# An antibody Fv against an archaeal PadR domain

The target is the transcription regulator PadR N-terminal domain-containing protein from a Thermoprotei archaeon: MCYSDKYCRGPHLIKDIPVRGLMRIAILSIIKQKPVYGSEIHQIVRNKIGLDVPKSIIYILLRRMERNGFIISNWDVSGSGPAKRVYRITDMGLEYLNDSIDRLRKVVPIISNIIDIFEKGDRNE

The starting design is an antibody Fv: VH: QVQLVESGGGLVKPGGSLRLSCAASGFTRPIRSMSWVRQAPGKGLEWVGRISRPSSGGTTDYAAPVKGRFTFSRDDSKNTLYLQMSSLKTEDTALYYCTTFEFDPDGLGLIKFYWGQGTLVTVSS VL: DIQMTQSPSSLSASVGDRVTITCRASQSIGNQLNWYQQKPGKAPKFLIYAASNLAGGVPSRFRGSGSGTDFTLTISSLQPEDFATYYCQQGNILPSTFGQGTKVEIK

Predicted complex (target, then binder):
């Protein structure tokens, strides 16, 4: 719980690399490529990105991003079987995604440098 | 502080040309997509078009009444958006605003929108 | 193109009144609807984005609601500074379009 400390200390919380932030970026990157169903998003996140999270977390994030105007959804009734929600990225979502990717590009070499320092320290022990 | 300042408006005859500028200052990050909105005297707001930033493909979109006659460009080294108008018509008489937005890279839904003061274009014989 | 129709075109109200302005899209725009306030001689001011999210610095007496084709801006208790023209705008389906405006005048 973070109420008594102005710095949140929960697991997976580093301000520059929060797990939920990475999942939002991943979901938006998937939706950017083409309109997709929620089940497809969960499958791609797990199989291609390597984040094994519950499906319910994916839908919570989709709902939150839709409310904030980053994505929209429509019912697709064109196929056989039940209607499915299709998600599309908005202009605001695309600008948010581009900014987020720009920040990730800056963080990746920082992460690499930290790992290098640790490994160099192990060799010089 | 963040500012958008339009310039280049004036009186021009039908069939003439005019180039508007929108200079942006005080932004801490590269300017995102930028838009032009116009307002004829005593009338409502009308969207003119937009230009995305280069990292989003640099695409342009125009309202039907101006398509083929208006051209957007940007010079990101000067943080300036340009609107080249040609084949001007009396219906183009309006106060022309540029707009953009900025969001907190750490927060969903924290979006600030910016408008310039407008520059008046009068098309009359 | 998506037509945005505001209702009413104008209204008169007193300080303290509850004011409701509606905006109707000619086809579904999801929640991709913005609201703007414009005072005479001034640039528009952003109020609400994505139908229901208040922009920074906008008083909590403003509320947006709706989705699909029907949207509402509500001012719960009208203040003297709220007498202005209000515009809705859809920005997801290009070309972006504005409603014709609703002028809120002092009674």
């Amino acid at each position: 719980m973070c109420y008594s400390d102005k710095y949140c200390r929960g697991p997976h919380l580093i301000k520059d690399i929060p797990v939920r932030g990475l999942m939002r970026i991943a979901i938006l990157s998937i939706i950017k490529q083409k309109p997709v169903y929620g089940s497809e998003i969960h499958q791609i996140v797990r199989n291609k990105i390597g984040l094994d999270v519950p499906k319910s977390i994916i839908y919570i994030l989709l709902r939150r991003m839709e409310r904030n105007g980053f994505i929209i959804s429509n019912w697709d009734v064109s196929g056989s079987g039940p209607a499915k929600r299709v998600y599309r990225i908005t202009d605001m979502g695309l600008e948010y995604l581009n900014d987020s990717i720009d920040r990730l590009r800056k963080v990746v070499p920082i992460i690499s440098n930290i790992i290098d320092i640790f490994e160099k320290g192990d060799r010089n022990e | 502080q963040v500012q958008l300042v339009e310039s280049g408006g004036g009186l021009v005859k039908p069939g003439g040309s005019l180039r508007l500028s929108c200079a942006a200052s005080g932004f801490t990050r590269p300017i995102r997509s930028m838009s032009w909105v116009r307002q004829a005297p005593g009338k409502g707001l009308e969207w003119v078009g937009r230009i995305s930033r280069p990292s989003s493909g640099g695409t342009t979109d125009y309202a039907a009444p101006v398509k083929g006659r208006f051209t957007f460009s940007r010079d990101d080294s000067k943080n300036t958006l340009y609107l080249q108008m040609s084949s001007l018509k009396t219906e183009d008489t309006a106060l022309y605003y540029c707009t953009t937005f900025e969001f907190d890279p750490d927060g969903l839904g924290l979006i600030k929108f910016y408008w310039g003061q407008g520059t008046l274009v009068t098309v009359s014989s | 193109d998506i037509q945005m129709t505001q209702s009413p075109s104008s209204l008169s109200a007193s300080v303290g009144d509850r004011v409701t302005i509606t905006c109707r899209a000619s086809q579904s725009i999801g929640n991709q609807l913005n609201w703007y306030q414009q005072k005479p001689g001034k640039a528009p001011k952003f109020l609400i984005y994505a139908a229901s999210n208040l922009a920074g610095g906008v008083p909590s007496r403003f509320r947006g609601s709706g989705s699909g084709t029907d949207f509402t801006l509500t001012i719960s208790s009208l203040q003297p500074e709220d007498f202005a023209t209000y515009y809705c705008q859809q920005g997801n389906i290009l070309p972006s379009t504005f409603g014709q405006g609703t002028k809120v005048e002092i009674k």

Residues are numbered sequentially along each chain, without an antibody numbering scheme. All structures and binding outcomes here are computational estimates, and none has been measured.

The site spans two helices and the strand and loops between them. On one helix, the target's Asp91, Glu95, Asp99 and Asp102 form salt bridges with heavy-chain arginines, while Met92 and Tyr96 offer nonpolar surface to CDR-H3. The light chain hydrogen-bonds to the backbone of Glu66 and Arg67 on the other helix and rests against Ile72 in the strand.

## Light Q32N and Y49R

Predicted affinity falls with light Q32N and Y49R. In the starting design, Gln32 of CDR-L1 lies against the target's Ile72, and framework Tyr49 against Met92. Shortening one and charging the other could weaken both contacts, but the variant has no reliable pose to show this.

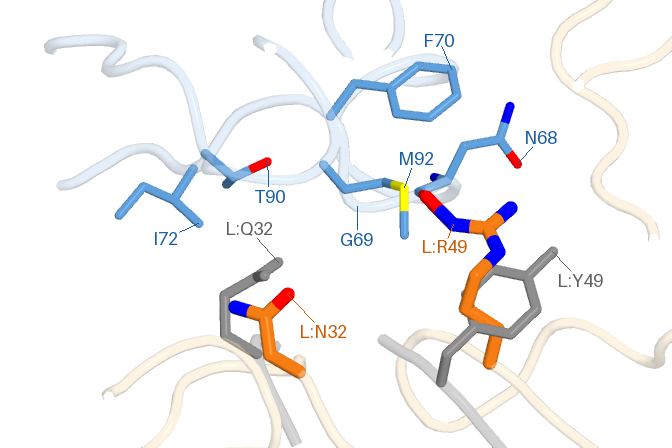
Light Q32N and Y49R near the target's Ile72 and Met92, with old side chains gray, new ones orange and target residues blue. Dashes in these pictures mark polar contacts in a single prediction; only those that persist from model to model count as bonds in the text.

## Heavy P105Y

Heavy P105Y leaves predicted affinity about level. Pro105 in CDR-H3 touches the target's Arg103 and hydrogen-bonds to it through the backbone, whereas tyrosine finds no lasting partner. Gains elsewhere, including heavy Phe101 against Met92, may compensate. The starting sequence remains the working design.

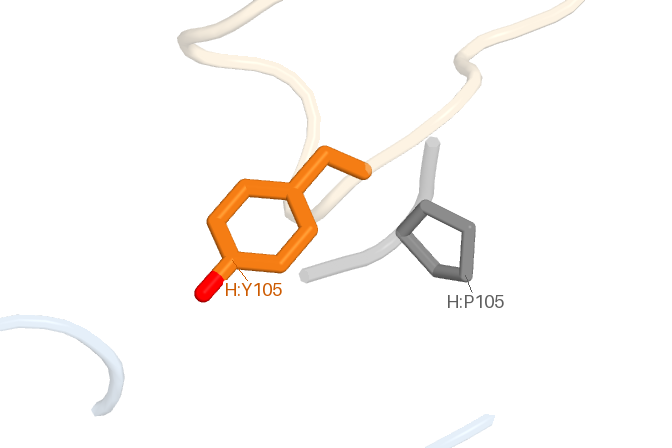
Heavy P105Y, with the old binder laid onto the new pose and no target residue close enough to draw.

## Heavy P105V and light Y49F

With heavy P105V and light Y49F, predicted affinity hardly moves. Valine also gives up the target's Arg103, while phenylalanine covers Met92 as tyrosine does. Neither the proline contact nor the tyrosine hydroxyl appears essential.

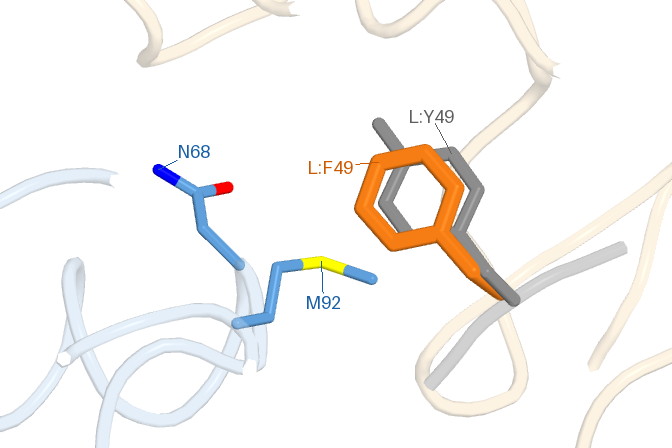
Light Y49F beside the target's Asn68 and Met92.

## Light G91N

Light G91N makes no appreciable difference to predicted affinity. Neither glycine nor asparagine at this CDR-L3 position keeps hold of the target, so the added amide has no evident partner there.

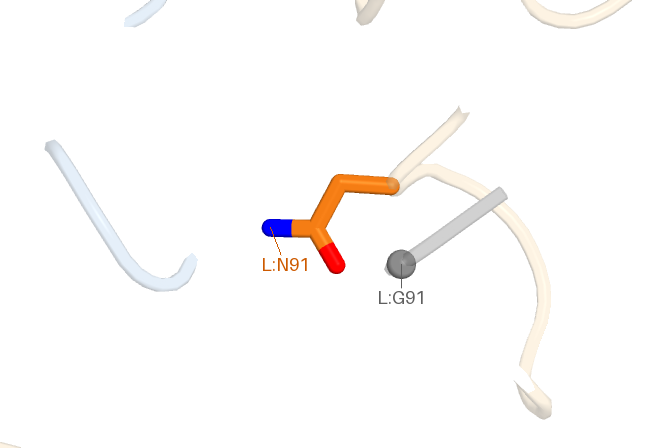
Light G91N, with no target residue near enough to draw.

## Heavy F103R and light N53E

Combining heavy F103R with light N53E makes predicted affinity fall steeply. In the working design, Phe103 of CDR-H3 lies on the target's Glu95 and Tyr96, and Asn53 of CDR-L2 hydrogen-bonds to the Arg67 backbone. Arginine removes an aromatic face, and glutamate cannot donate a hydrogen bond. Either could matter, but no dependable pose emerges.

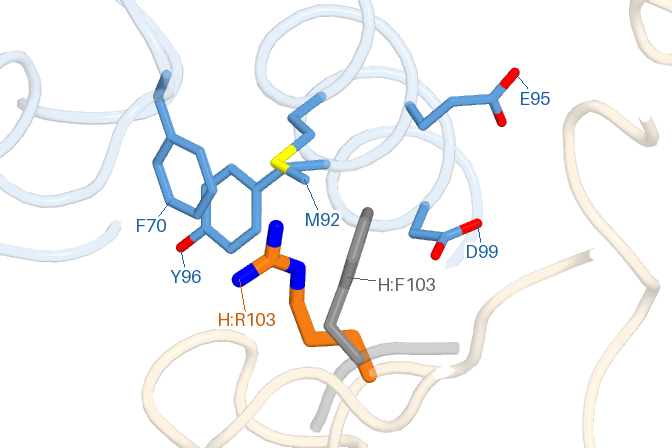
Heavy F103R laid onto the earlier design's pose, near the target's Phe70, Met92, Glu95, Tyr96 and Asp99.

## Light G30Y

Predicted affinity rises sharply with light G30Y. Glycine at this CDR-L1 position makes no sustained contact, but tyrosine lies across the target's Ile72 and Asn74 and hydrogen-bonds to Arg88. A broad ring with a polar tip seems well suited to this mixed strand surface. In CDR-H3, Phe101 also reaches the target's Met92, and the Gly107 backbone bonds to Arg24. This variant becomes the working design.

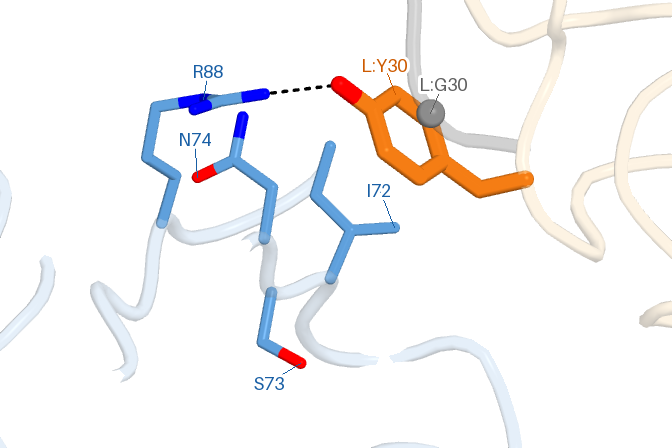
Light G30Y with the target's Ile72, Ser73, Asn74 and Arg88.

## Heavy G107S

After heavy G107S, predicted affinity is much the same. The backbone bonds from CDR-H3 to the target's Arg24 and Arg103 disappear, while heavy Leu108 settles against Arg24. The loop apparently trades contacts at little cost.

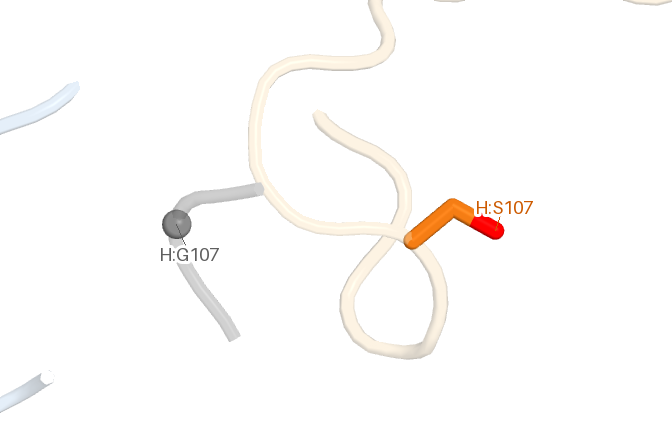
Heavy G107S, with the old binder laid onto the new pose and no target residue within drawing range.

## Heavy P105F and light Y30V

Heavy P105F with light Y30V lowers predicted affinity. Phe105 exchanges proline's backbone bond for packing on the target's Tyr96, Asp99 and Arg103, and heavy Gly107 releases Arg24. Val30 still touches Ile72 but loses Asn74 and Arg88. Its shorter reach is a plausible cause, although the two substitutions cannot be separated.

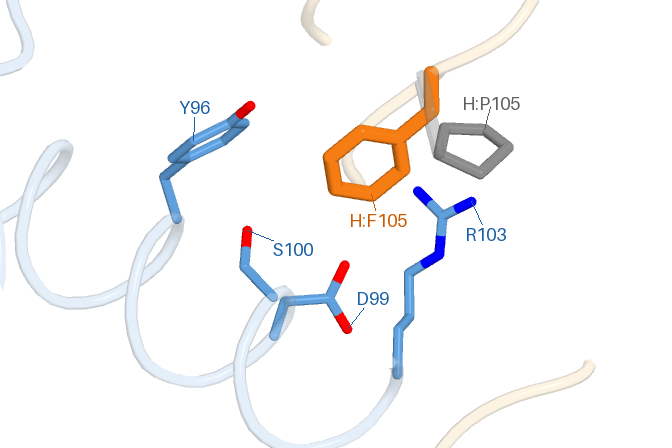
Heavy P105F beside the target's Tyr96, Asp99 and Arg103.

## Heavy I111Y and light Q32L

When heavy I111Y joins light Q32L, predicted affinity rises. Ile111 in CDR-H3 touches only the target's Met92; tyrosine adds Phe70 and a hydrogen bond to the Asn68 backbone. Light Gln32, which now bonds to the Gly69 backbone, gives way to a leucine nestled against Gly69, Ile72 and Thr90. Light Asn31 and Ala50 also gain contacts with Arg67 and Asn68, respectively. Fuller packing around this target loop may explain the gain, and both substitutions are carried forward.

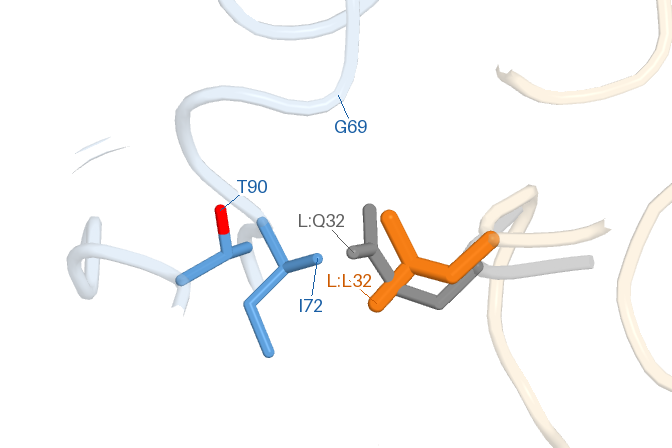
Light Q32L among the target's Gly69, Ile72 and Thr90.

## Heavy S52R and L110W

The pair heavy S52R and L110W raises predicted affinity. In CDR-H2, a serine with no regular partner becomes an arginine that forms a salt bridge with the target's Asp91. Position 110 in CDR-H3 stays free of stable target contacts, though nearby Phe113 now meets Met92. Heavy Arg53 loses its bridge to Glu95. The new charge pair suits this acidic helix, but tryptophan could contribute by shaping the loop. Both enter the working design.

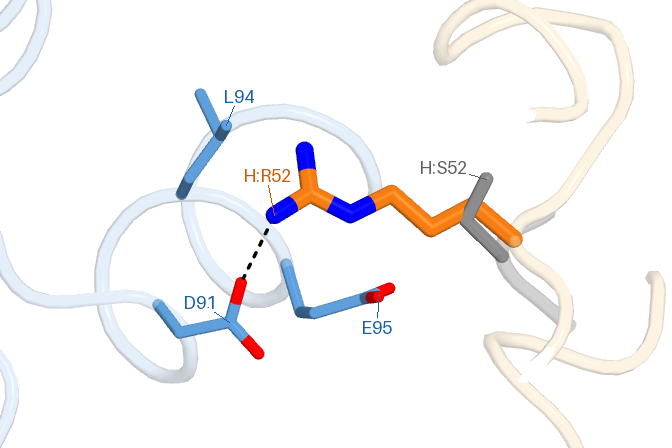
Heavy S52R near the target's Asp91, Leu94 and Glu95.

## Heavy Y111F and light L32R

A large fall in predicted affinity follows heavy Y111F and light L32R. Phe111 keeps the target's Phe70 and Met92 but lacks the hydroxyl that bonds to Asn68. Arg32 bonds to the Gly69 backbone and still touches Ile72 and Thr90. The pose shifts, however, and heavy Phe103 leaves Phe70. A long, charged side chain may fit poorly in leucine's place, though neither substitution is tested alone.

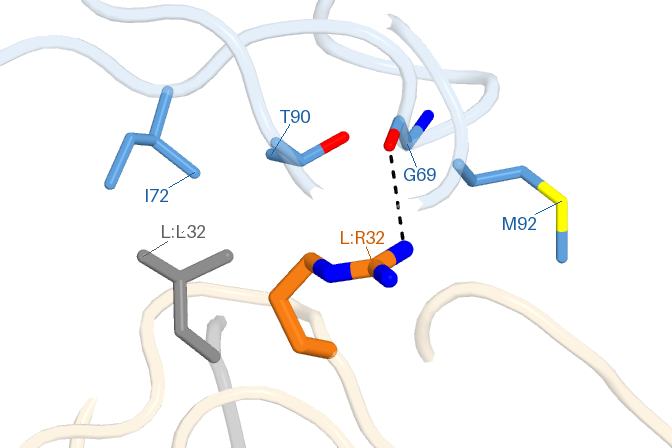
Light L32R with the target's Gly69, Ile72, Thr90 and Met92.

## Light L32F

Light L32F alone sends predicted affinity far down. Phenylalanine touches the same target residues as leucine: Gly69, Ile72 and Thr90. Yet packing is lost elsewhere, between light Tyr30 and Asn74, heavy Phe113 and Met92, and heavy Arg32 and Asp99. The rigid ring probably needs more room than this spot provides, disturbing the wider fit.

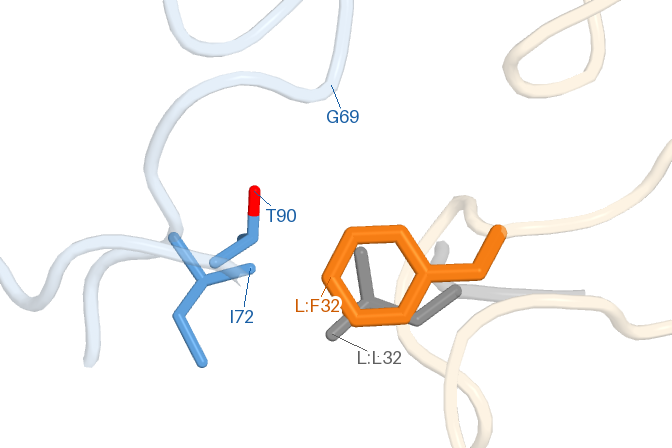
Light L32F against the target's Gly69, Ile72 and Thr90.

## Heavy R29F and light G91N

Predicted affinity holds steady with heavy R29F and light G91N. In CDR-H1, Arg29 bridges to the target's Asp99 and touches Arg103, whereas phenylalanine rests on Asp102 and Lys106. Heavy Arg32 also releases Asp99, but heavy Arg53 takes over the salt bridge, suggesting that these arginines can cover for one another. Light Asn91 again finds no lasting contact.

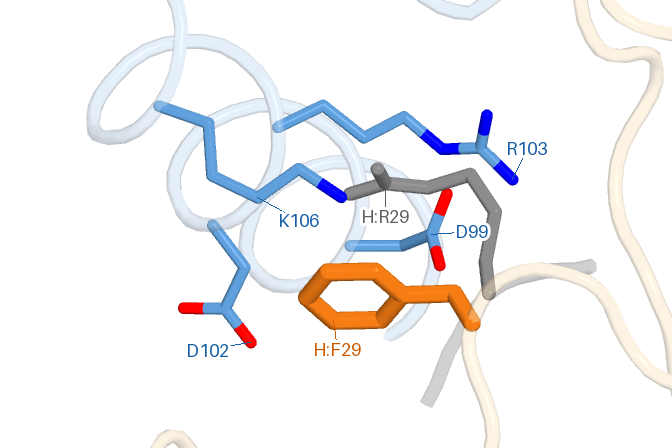
Heavy R29F near the target's Asp99, Asp102, Arg103 and Lys106, with the old binder laid onto the new pose.

## Light S96R

Light S96R brings no clear change in predicted affinity. Unlike serine, arginine reaches from CDR-L3 to form a salt bridge with the target's Asp91. That carboxylate already pairs with heavy Arg50 and Arg52, so another positive charge may have little to add, and it is not kept.

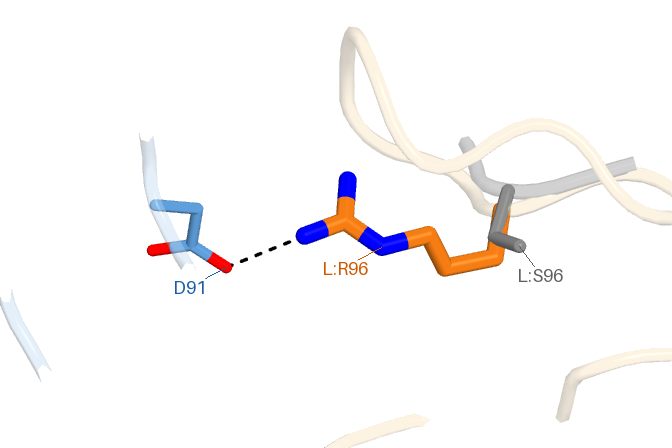
Light S96R beside the target's Asp91.

## Heavy F103L and P105F

With heavy F103L and P105F, predicted affinity falls. Leu103 retains the target's Met92, Glu95 and Tyr96 but loses Phe70 and Asp99, which phenylalanine also spans. Phe105 lies on Tyr96 and Arg103, where proline only grazes the latter, and heavy Gly107 loses its bonds to Arg24 and Tyr96. Reduced coverage, a rearranged loop or both may be responsible.

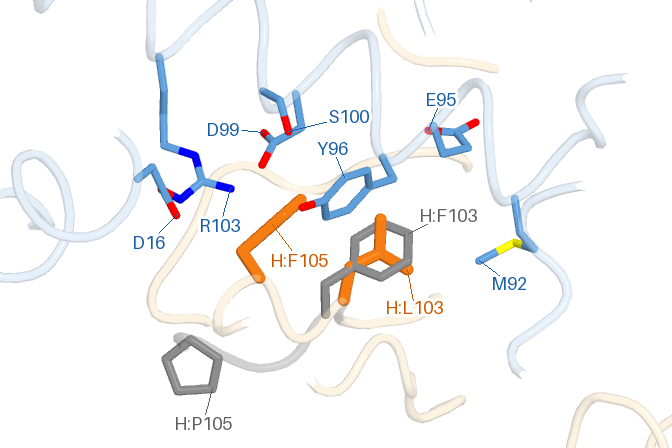
Heavy F103L and P105F near the target's Met92, Glu95, Tyr96, Asp99 and Arg103, with the old binder laid onto the new pose.

## Heavy R32S and Y111P

Heavy R32S with Y111P leaves predicted affinity roughly unchanged. Serine abandons the salt bridge to the target's Asp99, and proline keeps Met92 while losing Asn68 and Phe70. Heavy Gly107 and Phe113 also let go, while light Asn92 gains Thr90 and the Asp91 backbone. The contacts do not readily explain why so many losses are tolerated.

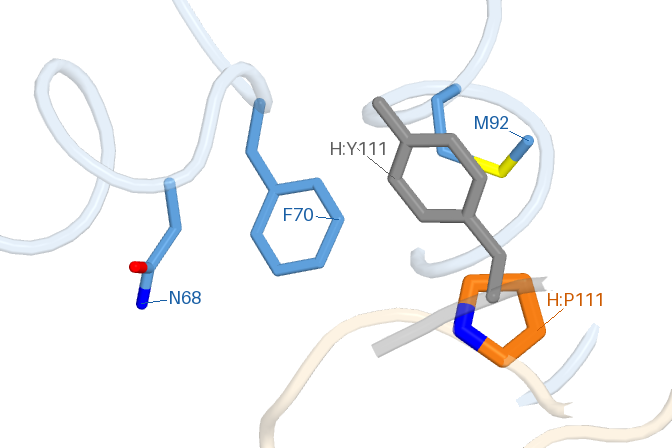
Heavy Y111P near the target's Asn68, Phe70 and Met92.

## Heavy R32H and G109L

For heavy R32H and G109L, predicted affinity stays about where it is. Histidine touches the target's Asp99 without a salt bridge, which heavy Arg53 supplies instead. Leu109 in CDR-H3 packs against Asn68, Phe70 and Tyr96, which glycine only brushes, and reaches Arg24, Arg64 and Met65. Heavy Phe103 slips off Asp99. Gains and losses may cancel, and the working design stands.

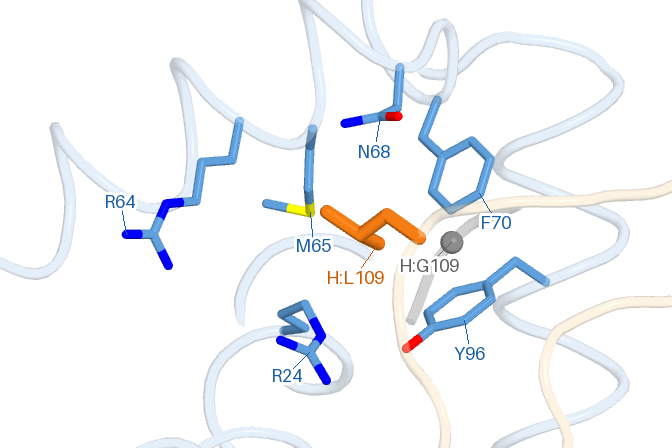
Heavy G109L among the target's Arg24, Arg64, Met65, Asn68, Phe70 and Tyr96.

## What the target wants from a binder

The best design overall carries light G30Y and Q32L with heavy S52R, L110W and I111Y. Its modelled interface is confident, and its predicted affinity is far above that of the start.

Its sequence is: VH: QVQLVESGGGLVKPGGSLRLSCAASGFTRPIRSMSWVRQAPGKGLEWVGRIRRPSSGGTTDYAAPVKGRFTFSRDDSKNTLYLQMSSLKTEDTALYYCTTFEFDPDGLGWYKFYWGQGTLVTVSS VL: DIQMTQSPSSLSASVGDRVTITCRASQSIYNLLNWYQQKPGKAPKFLIYAASNLAGGVPSRFRGSGSGTDFTLTISSLQPEDFATYYCQQGNILPSTFGQGTKVEIK

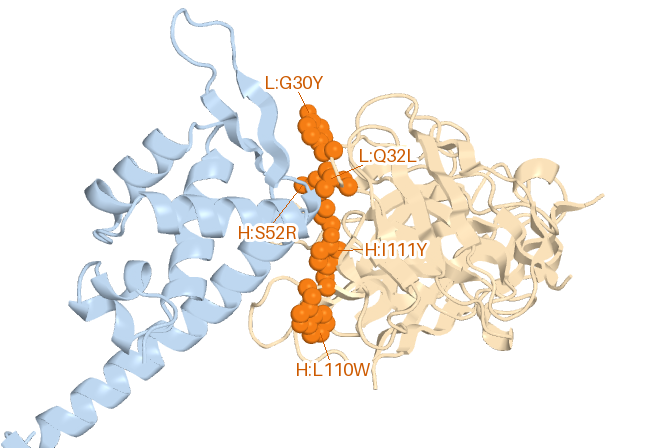
The final complex, with the target pale blue, the binder pale orange and side chains that differ from the start as orange spheres.

At the target's strand, the predictions favor tyrosine at light 30, covering Ile72 and Asn74, with its hydrogen bond going to Asn74 in the final model. Beside it, light 32 does best with a medium-sized aliphatic side chain such as leucine. Light Asn31 and Asn53 supply hydrogen bonds around the target's Glu66 and Arg67.

The patch formed by the target's Phe70, Met92 and Tyr96 is matched by CDR-H3 aromatics at 101, 103, 111 and 113, although Tyr111 appears replaceable. The acidic helix suits heavy-chain arginines, with Arg50 and Arg52 at Asp91, Arg53 at Asp102, and Arg29 and Arg32 sharing Asp99.

The predictions argue most clearly against phenylalanine at light 32. Arginine there, replacement of heavy Phe103 and phenylalanine at heavy 105 are also suspect, though each is seen only in paired substitutions. Further charge at the target's Asp91 brings no predicted benefit, and added contacts appear to help most when the surrounding fit is preserved.